# Editing a minibinder against a Roadblock/LC7 protein

The target is a Roadblock/LC7 domain-containing protein from Myxococcia, and the starting design is a 91-residue minibinder. Every structure and binding effect here is computed, and none has been measured.

Target sequence: MTMPRRFVPQRDFPRTGFTAALRRLVEDVPGLQAVAFCDEEGEVVDYHSYLDPYETKVAGAVLGLLLATVQREAPRLASGGVRELVVLTDQHVLFVRRSVGDYFLAGVMEAGGALGKLLAALDATEAHLLTEAGL

Starting design: MDVEKIKEIFKKLAAKYGSVEDVIVEKDEYFTDIYAKIDGKNKLVPPIPNDYDEDEVEQLLELILSLRSGNYIEVFIVTDNGDVYFAFIPV

Folding the sequences together gives this model.
């Protein structure tokens, strides 16, 4: 029996100060395939991913749009903003979490991955990203 | 809610839908995950909020287990207040 090795495709731009926190999240959460940290316009600031970089960036942009759309409708139904949105399918779990300044974390997990562990880890990951950003 | 109680409830409810195997329940800070196979296929179960009582867990699991695989997208939302909302969208 061979132990699976996690292959990381070559990055399409240099690492940033954010890379370590994103890498740790992906490595520590079973089944998590990709995470992107995106600005308020949906552009990737940095990411860590076992998926193709283009696919990771498309996921980030789509999830950012989805979050913005749901947030626009949420004031009608409940007070407070939408912090996290998770979409579960039989193939993948997609997630997006709003951060400071409408930046967001977005990512892709295998179906059956450790979603509860992911959700528990997002607070610490965000805190590390904000520290790196001087906030 | 206690991991063993959630496991007991899941097994009881899931038995109506097929042969249940490989049930694992893992509690984390805010949510509890359930992993299981029904008739040899992995069953997708959204995370269960830790503050749900027995009736809430049963209601959510009954709904999840009644859904036909591939016919629904499951969505959940966490708000800034910590409220959790579940939606099940036919496809």
């Amino acid at each position: 029996m061979t132990m699976p090795r996690r292959f990381v495709p070559q990055r399409d731009f240099p690492r940033t100060g954010f890379t370590a926190a994103l890498r740790r999240l992906v490595e520590d959460v079973p089944g998590l395939q990709a995470v992107a940290f995106c600005d308020e316009e949906g552009e990737v600031v940095d990411y860590h991913s076992y998926l193709d970089p283009y696919e990771t960036k498309v996921a980030g942009a789509v999830l950012g749009l989805l979050l913005a759309t749901v947030q626009r409708e949420a004031p009608r139904l409940a007070s407070g903003g939408v912090r996290e949105l998770v979409v579960l399918t039989d193939q993948h779990v997609l997630f997006v979490r709003r951060s400071v300044g409408d930046y967001f974390l977005a990512g892709v997990m295998e179906a059956g991955g450790a979603l509860g562990k992911l959700l528990a880890a997002l607070d610490a990951t965000e805190a590390h990203l904000l520290t790196e950003a001087g906030l | 809610m206690d991991v063993e109680k959630i496991k007991e409830i899941f097994k009881k409810l899931a038995a109506k839908y097929g042969s249940v195997e490989d049930v694992i329940v893992e509690k984390d800070e805010y949510f509890t995950d359930i992993y299981a196979k029904i008739d040899g296929k992995n069953k997708l179960v959204p995370p269960i909020p830790n503050d749900y009582d027995e009736d809430e867990v049963e209601q959510l699991l009954e709904l999840i287990l009644s859904l036909r695989s591939g016919n629904y997208i499951e969505v959940f939302i966490v708000t800034d207040n910590g409220d959790v909302y579940f939606a099940f969208i036919p496809v």

The binder lays its third strand alongside a target strand, with Glu74, Phe76 and Val78 making backbone hydrogen bonds to the stretch from Arg83 to Leu88. Just beyond, binder Asp80 meets the target's Gly81 and Arg98. Binder Asp28, Phe31, Asp33 and Pro47 rest against a target helix that includes Leu115, Gly116, Leu119 and Ala120.

Each mutant is built from, and compared with, the best design so far: the incumbent.

## Mutant 1: V78K

Binder Val78 pairs with the backbone of target Arg83 and Glu84 and packs against Glu84. Lysine here is predicted to weaken binding sharply, and the mutant has no reliable pose. Despite the nearby glutamate, a long, charged side chain may be a poor substitute for valine, whose branched shape favors strands.

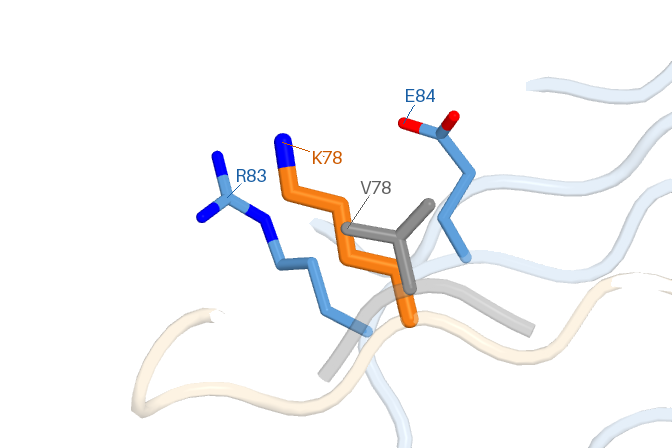
V78K beside target Arg83 and Glu84, with the old side chain gray, the new one orange and target residues blue. Throughout, dashed lines are the polar contacts of just the one model drawn; the text goes by what most predictions agree on, which may be fewer bonds.

## Mutant 2: D80Y

The binder's loop residue Asp80 hydrogen-bonds to target Gly81 and forms a salt bridge with Arg98. Predicted binding is far weaker with tyrosine, and the model cannot place the binder confidently. Losing the charge that pairs with Arg98, while adding a bulky ring, is a plausible cause.

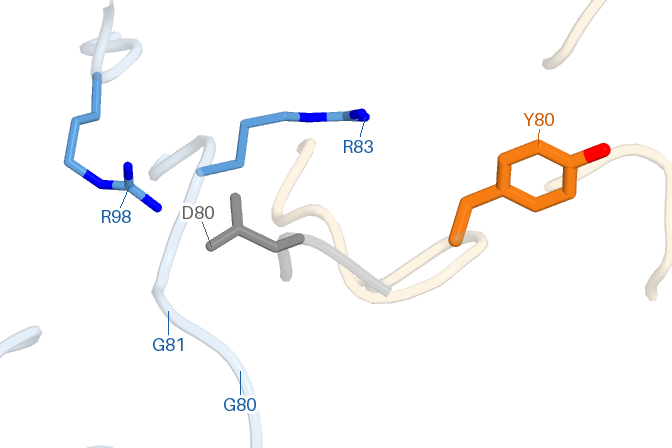
D80Y, overlaid on the incumbent's pose, with target Gly80, Gly81, Arg83 and Arg98.

## Mutant 3: P47V and V78L

Binder Pro47 sits in a loop against target Leu115, while Val78 lies beside target Glu84. Together the edits are predicted to weaken binding greatly, leaving no dependable pose. Both keep a nonpolar side chain, so lost loop rigidity or altered strand shape could be responsible.

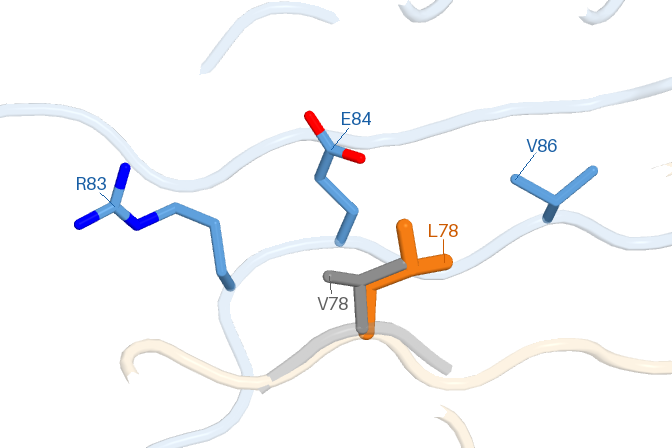
V78L with target Arg83, Glu84 and Val86.

## Mutant 4: E74D and Y85R

Binder Glu74 pairs with and packs against target Leu88. Tyr85, on the binder's fourth strand, only grazes target Ala78. The pair brings a large predicted loss of binding and an uncertain pose. Aspartate is a poor strand former, and arginine replaces a ring with a charge, but their effects cannot be separated.

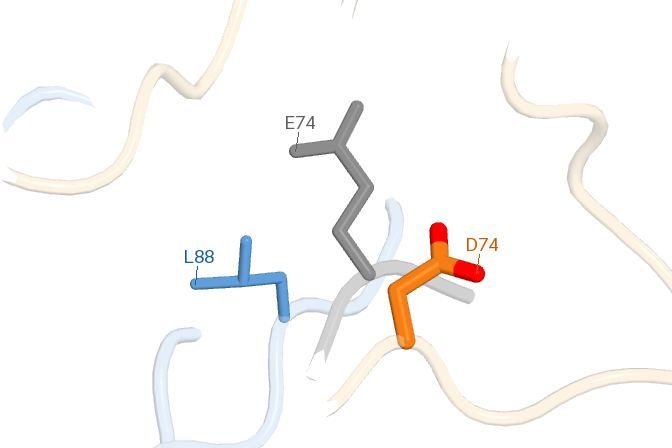
E74D next to target Leu88.

## Mutant 5: Y30R

Tyr30, in a binder loop, makes only slight contact with target Asp123. Arginine is predicted to strengthen binding greatly, and this mutant becomes the incumbent.

Arg30 forms a salt bridge with target Glu84 and a hydrogen bond to the backbone of Leu119. Its length apparently lets it link the target's strand and helix, which seems to outweigh sitting near the positive Arg83 and Arg97.

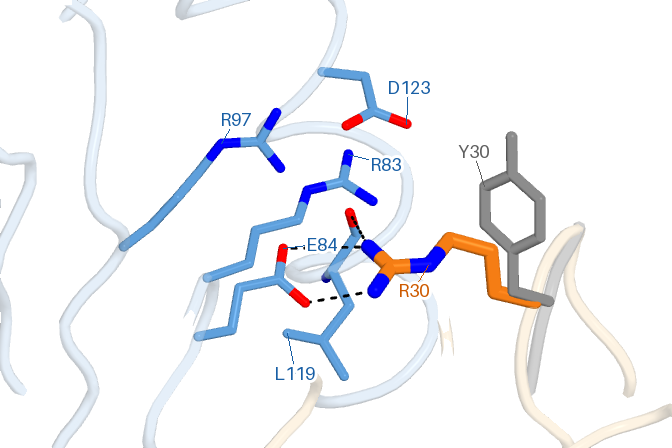
Y30R among target Arg83, Glu84, Arg97, Leu119 and Asp123.

## Mutant 6: T79E

Binder Thr79, on the third strand, brushes target Ser79, Gly81, Val82 and Arg83. With glutamate, predicted binding falls steeply and no trustworthy pose emerges. Such light contacts do little to explain the loss, though a longer, charged side chain may not fit beside this target loop.

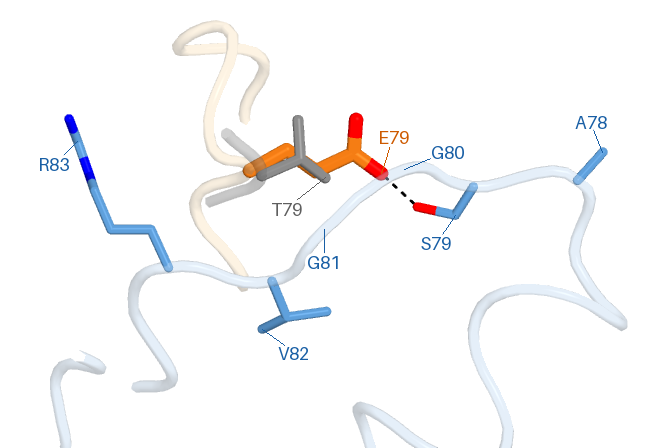
T79E beside the target stretch from Ala78 to Arg83.

## Mutant 7: F31L and I77M

Binder Phe31 rests on Leu119 of the target helix, and Ile77 on target Val82 and Leu85. This combination is predicted to weaken binding substantially.

Both new side chains keep those partners. Elsewhere, binder Val75 gains contact with Leu85, but Leu44 and Ile73 leave target Thr89, and Asn81 loses its hydrogen bond to target Ser79. The changed shapes may shift how the binder sits.

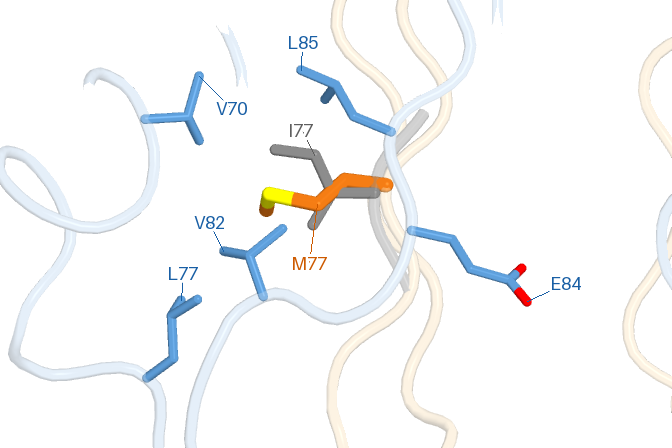
I77M with target Val70, Leu77, Val82, Glu84 and Leu85.

## Mutant 8: E74L

Binder Glu74 meets target Leu88 through both backbone and side chain. Leucine leaves predicted binding essentially unchanged, so the incumbent stays.

Leu74 keeps both interactions, although binder Asp80 drops a hydrogen bond to target Gly81. Position 74 seems to need no negative charge, and to gain little from a greasier side chain.

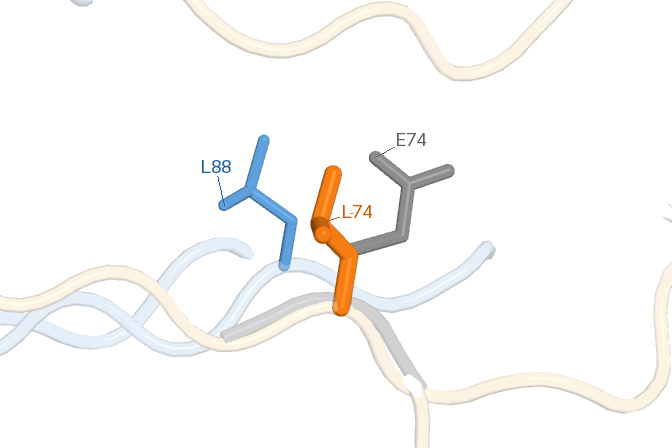
E74L against target Leu88.

## Mutant 9: E29P and E74Q

The binder's loop residue Glu29 lies near the like-charged target Asp123, and Glu74 sits against target Leu88. The double edit is predicted to strengthen binding, and both changes carry forward.

Pro29 packs on target Ala120, while Gln74 keeps the Leu88 contacts. Binder Asp28 now packs on target Lys117, and Gly70 hydrogen-bonds to target Asp90. Removing a repulsion and stiffening the loop is an appealing explanation, but neither edit is tested alone.

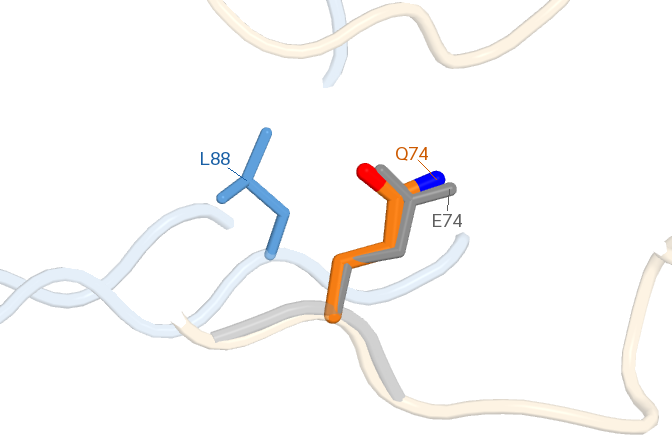
E74Q alongside target Leu88.

## Mutant 10: D28E

Binder Asp28 touches target Gly116 and Lys117, forming a salt bridge with the lysine. Lengthening it makes no appreciable difference to predicted binding, and the edit is set aside.

Glu28 keeps the same contacts, and binder Arg30 adds a salt bridge with target Asp123. Either acid appears able to reach Lys117.

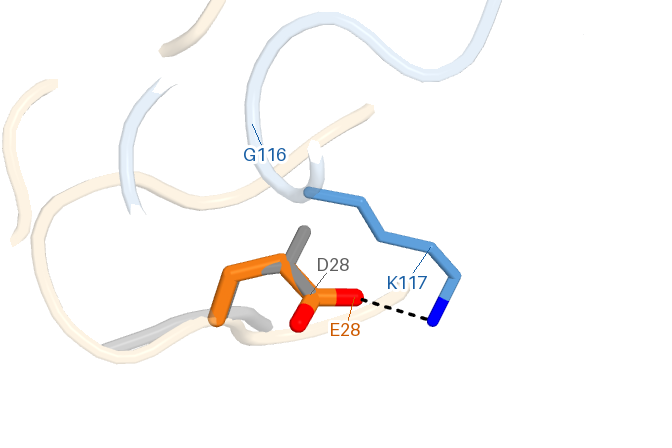
D28E at target Gly116 and Lys117.

## Mutant 11: Q74K

Binder Gln74 pairs with target Leu88 and leans on its side chain. Lysine is predicted to weaken binding.

The direct contacts survive. Binder Pro46 picks up Leu88, while Ile73 loses target Thr89. Since glutamate, leucine and glutamine are all accommodated, positive charge may be unwelcome here, though the contacts do not show why.

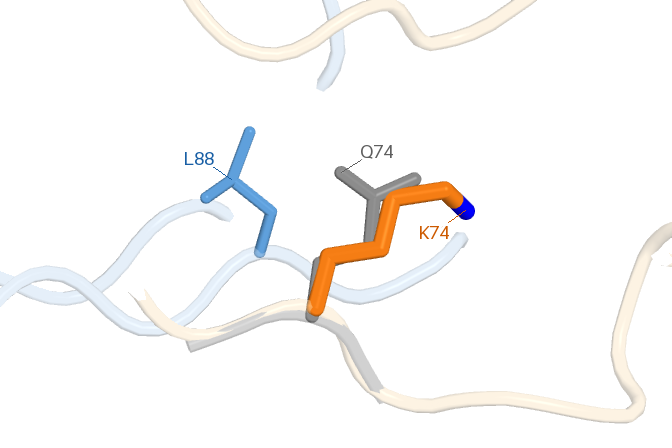
Q74K beside target Leu88.

## Mutant 12: Q74V, V75E and F76I

These edits run along the binder's third strand. Gln74 contacts target Leu88, Val75 skims Leu85, Val86 and Val87, and Phe76 pairs with Val86 while packing on Val86, Leu88, Leu115 and Leu119. Predicted binding stays about level, and the incumbent is retained.

The backbone pairing holds, and Glu75 remains peripheral. Ile76 touches Val86 and Leu88 but no longer reaches the helix. Binder Ile77 trades target Leu85 for Val70, and Tyr85 loses a hydrogen bond to target Leu77. The ring at 76 may be dispensable, unless the other edits offset its loss.

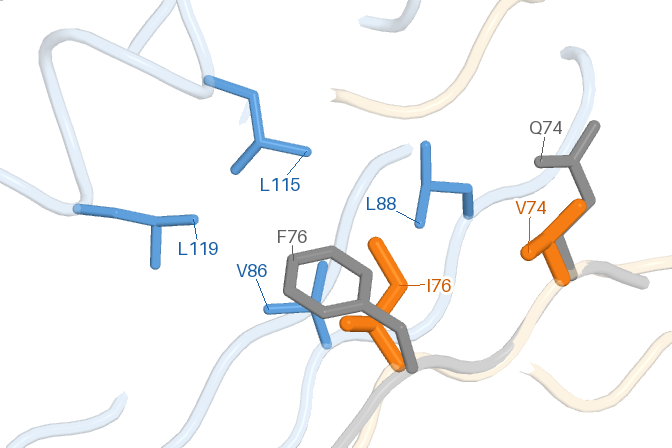
F76I and Q74V with target Val86, Leu88, Leu115 and Leu119.

## Mutant 13: F31W and V78M

Binder Phe31 packs on target Leu119, and Val78 on Glu84. Enlarging both is predicted to weaken binding severely.

Each keeps its partners, but the loop before position 31 suffers. Binder Asp28 and Arg30 lose their salt bridges to target Lys117 and Glu84, and Pro29 comes off Ala120. Extra bulk at either position could be displacing that loop.

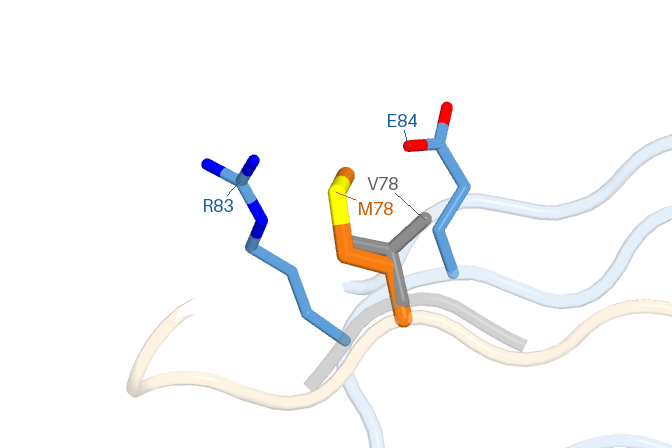
V78M next to target Arg83 and Glu84.

## Mutant 14: Y35P

Tyr35, on the binder's second strand, lightly touches the target from Gly112 to Leu115. Proline produces a major drop in predicted binding, with no well-defined pose. It lacks a backbone amide hydrogen and fits strands badly, so it probably disturbs the binder's own sheet.

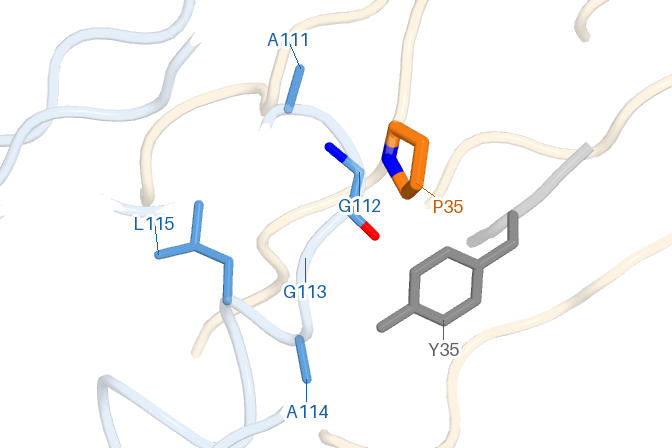
Y35P, superimposed on the incumbent's pose, with target Ala111 through Leu115.

## Mutant 15: D28E and F76Y

Binder Asp28 pairs with target Lys117, while Phe76 nestles among target Val86, Leu88, Leu115 and Leu119. The prediction for this pair is weaker binding.

Both positions keep their contacts, but hydrogen bonds from binder Gly70 to target Asp90 and from binder Asn81 to target Ser79 disappear. D28E alone is neutral, which points to tyrosine. Its hydroxyl may be ill-suited to these nonpolar surroundings.

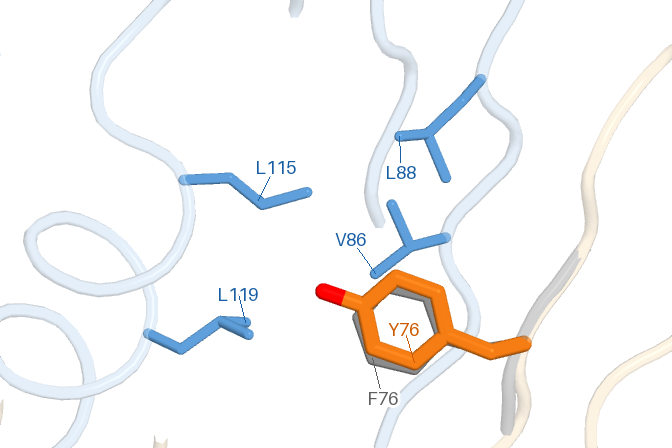
F76Y among target Val86, Leu88, Leu115 and Leu119.

## Mutant 16: R30A and D80E

Binder Arg30 links target Glu84 and Leu119, and Asp80 engages target Gly80, Gly81 and Arg98. These edits are predicted to weaken binding.

Ala30 has no lasting target contact. Glu80 keeps the Gly81 backbone bond and the Arg98 salt bridge, and also touches Arg83. Binder Phe76 loses Leu88 and Leu115, and Asn81 loses a hydrogen bond to target Ser79. Given mutant 5, removing arginine is a likely contributor, though D80E may share the blame.

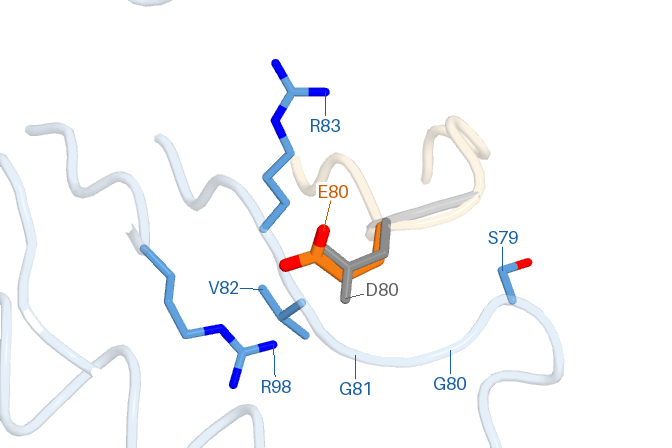
D80E with target Ser79 through Arg83, and Arg98.

## Mutant 17: D28E, S69D and F76M

Binder Asp28 contacts target Gly116 and Lys117, the loop residue Ser69 grazes target Asp90, and Phe76 spans the target's strand and helix. Together the edits are predicted to strengthen binding, and all are adopted.

Glu28 keeps the salt bridge, and Asp69 still only brushes Asp90. Met76 holds the backbone pairing but packs only on Val86, and binder Gly70 loses its bond to Asp90. These contacts do not explain the gain. D28E is neutral alone, so S69D, F76M or the combination probably supplies it.

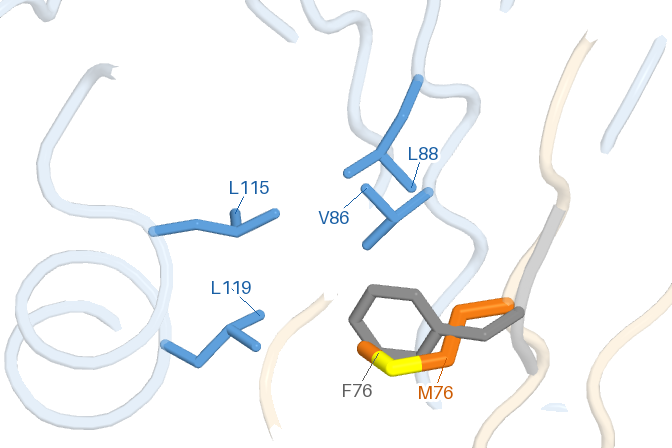
F76M with target Val86, Leu88, Leu115 and Leu119.

## What this target wants

The best design overall is mutant 17, carrying D28E, E29P, Y30R, S69D, E74Q and F76M. It has a confidently modelled interface and is predicted to bind much more strongly than the start.

Final design: MDVEKIKEIFKKLAAKYGSVEDVIVEKEPRFTDIYAKIDGKNKLVPPIPNDYDEDEVEQLLELILSLRDGNYIQVMIVTDNGDVYFAFIPV

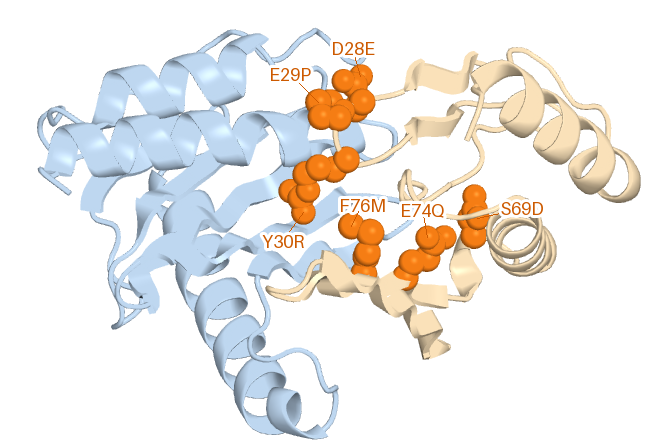
The final complex, with the target pale blue, the binder pale orange and side chains that differ from the start as orange spheres.

The predictions favor a binder strand paired with target Arg83 to Leu88 through positions 74, 76 and 78. Position 74 accepts glutamine, glutamate or leucine. Position 76 suits a nonpolar side chain, which need not be aromatic. Valine is the safest choice at 78, since every mutant replacing it fares much worse, and Ile77, Thr79 and an acidic Asp80 facing target Arg98 are worth keeping.

Against the target helix, they favor an acid at binder position 28 for Lys117, proline at 29 on Ala120, and phenylalanine at 31 on Leu119. The clearest single gain is arginine at 30, reaching target Glu84 and the Leu119 backbone.

They disfavor lysine at 74 or 78, glutamate at 79, tyrosine at 80 and probably at 76, and proline at 35 in the binder's sheet. Resizing the nonpolar residues at 31, 77 and 78 also looks risky, although that evidence comes from combined edits.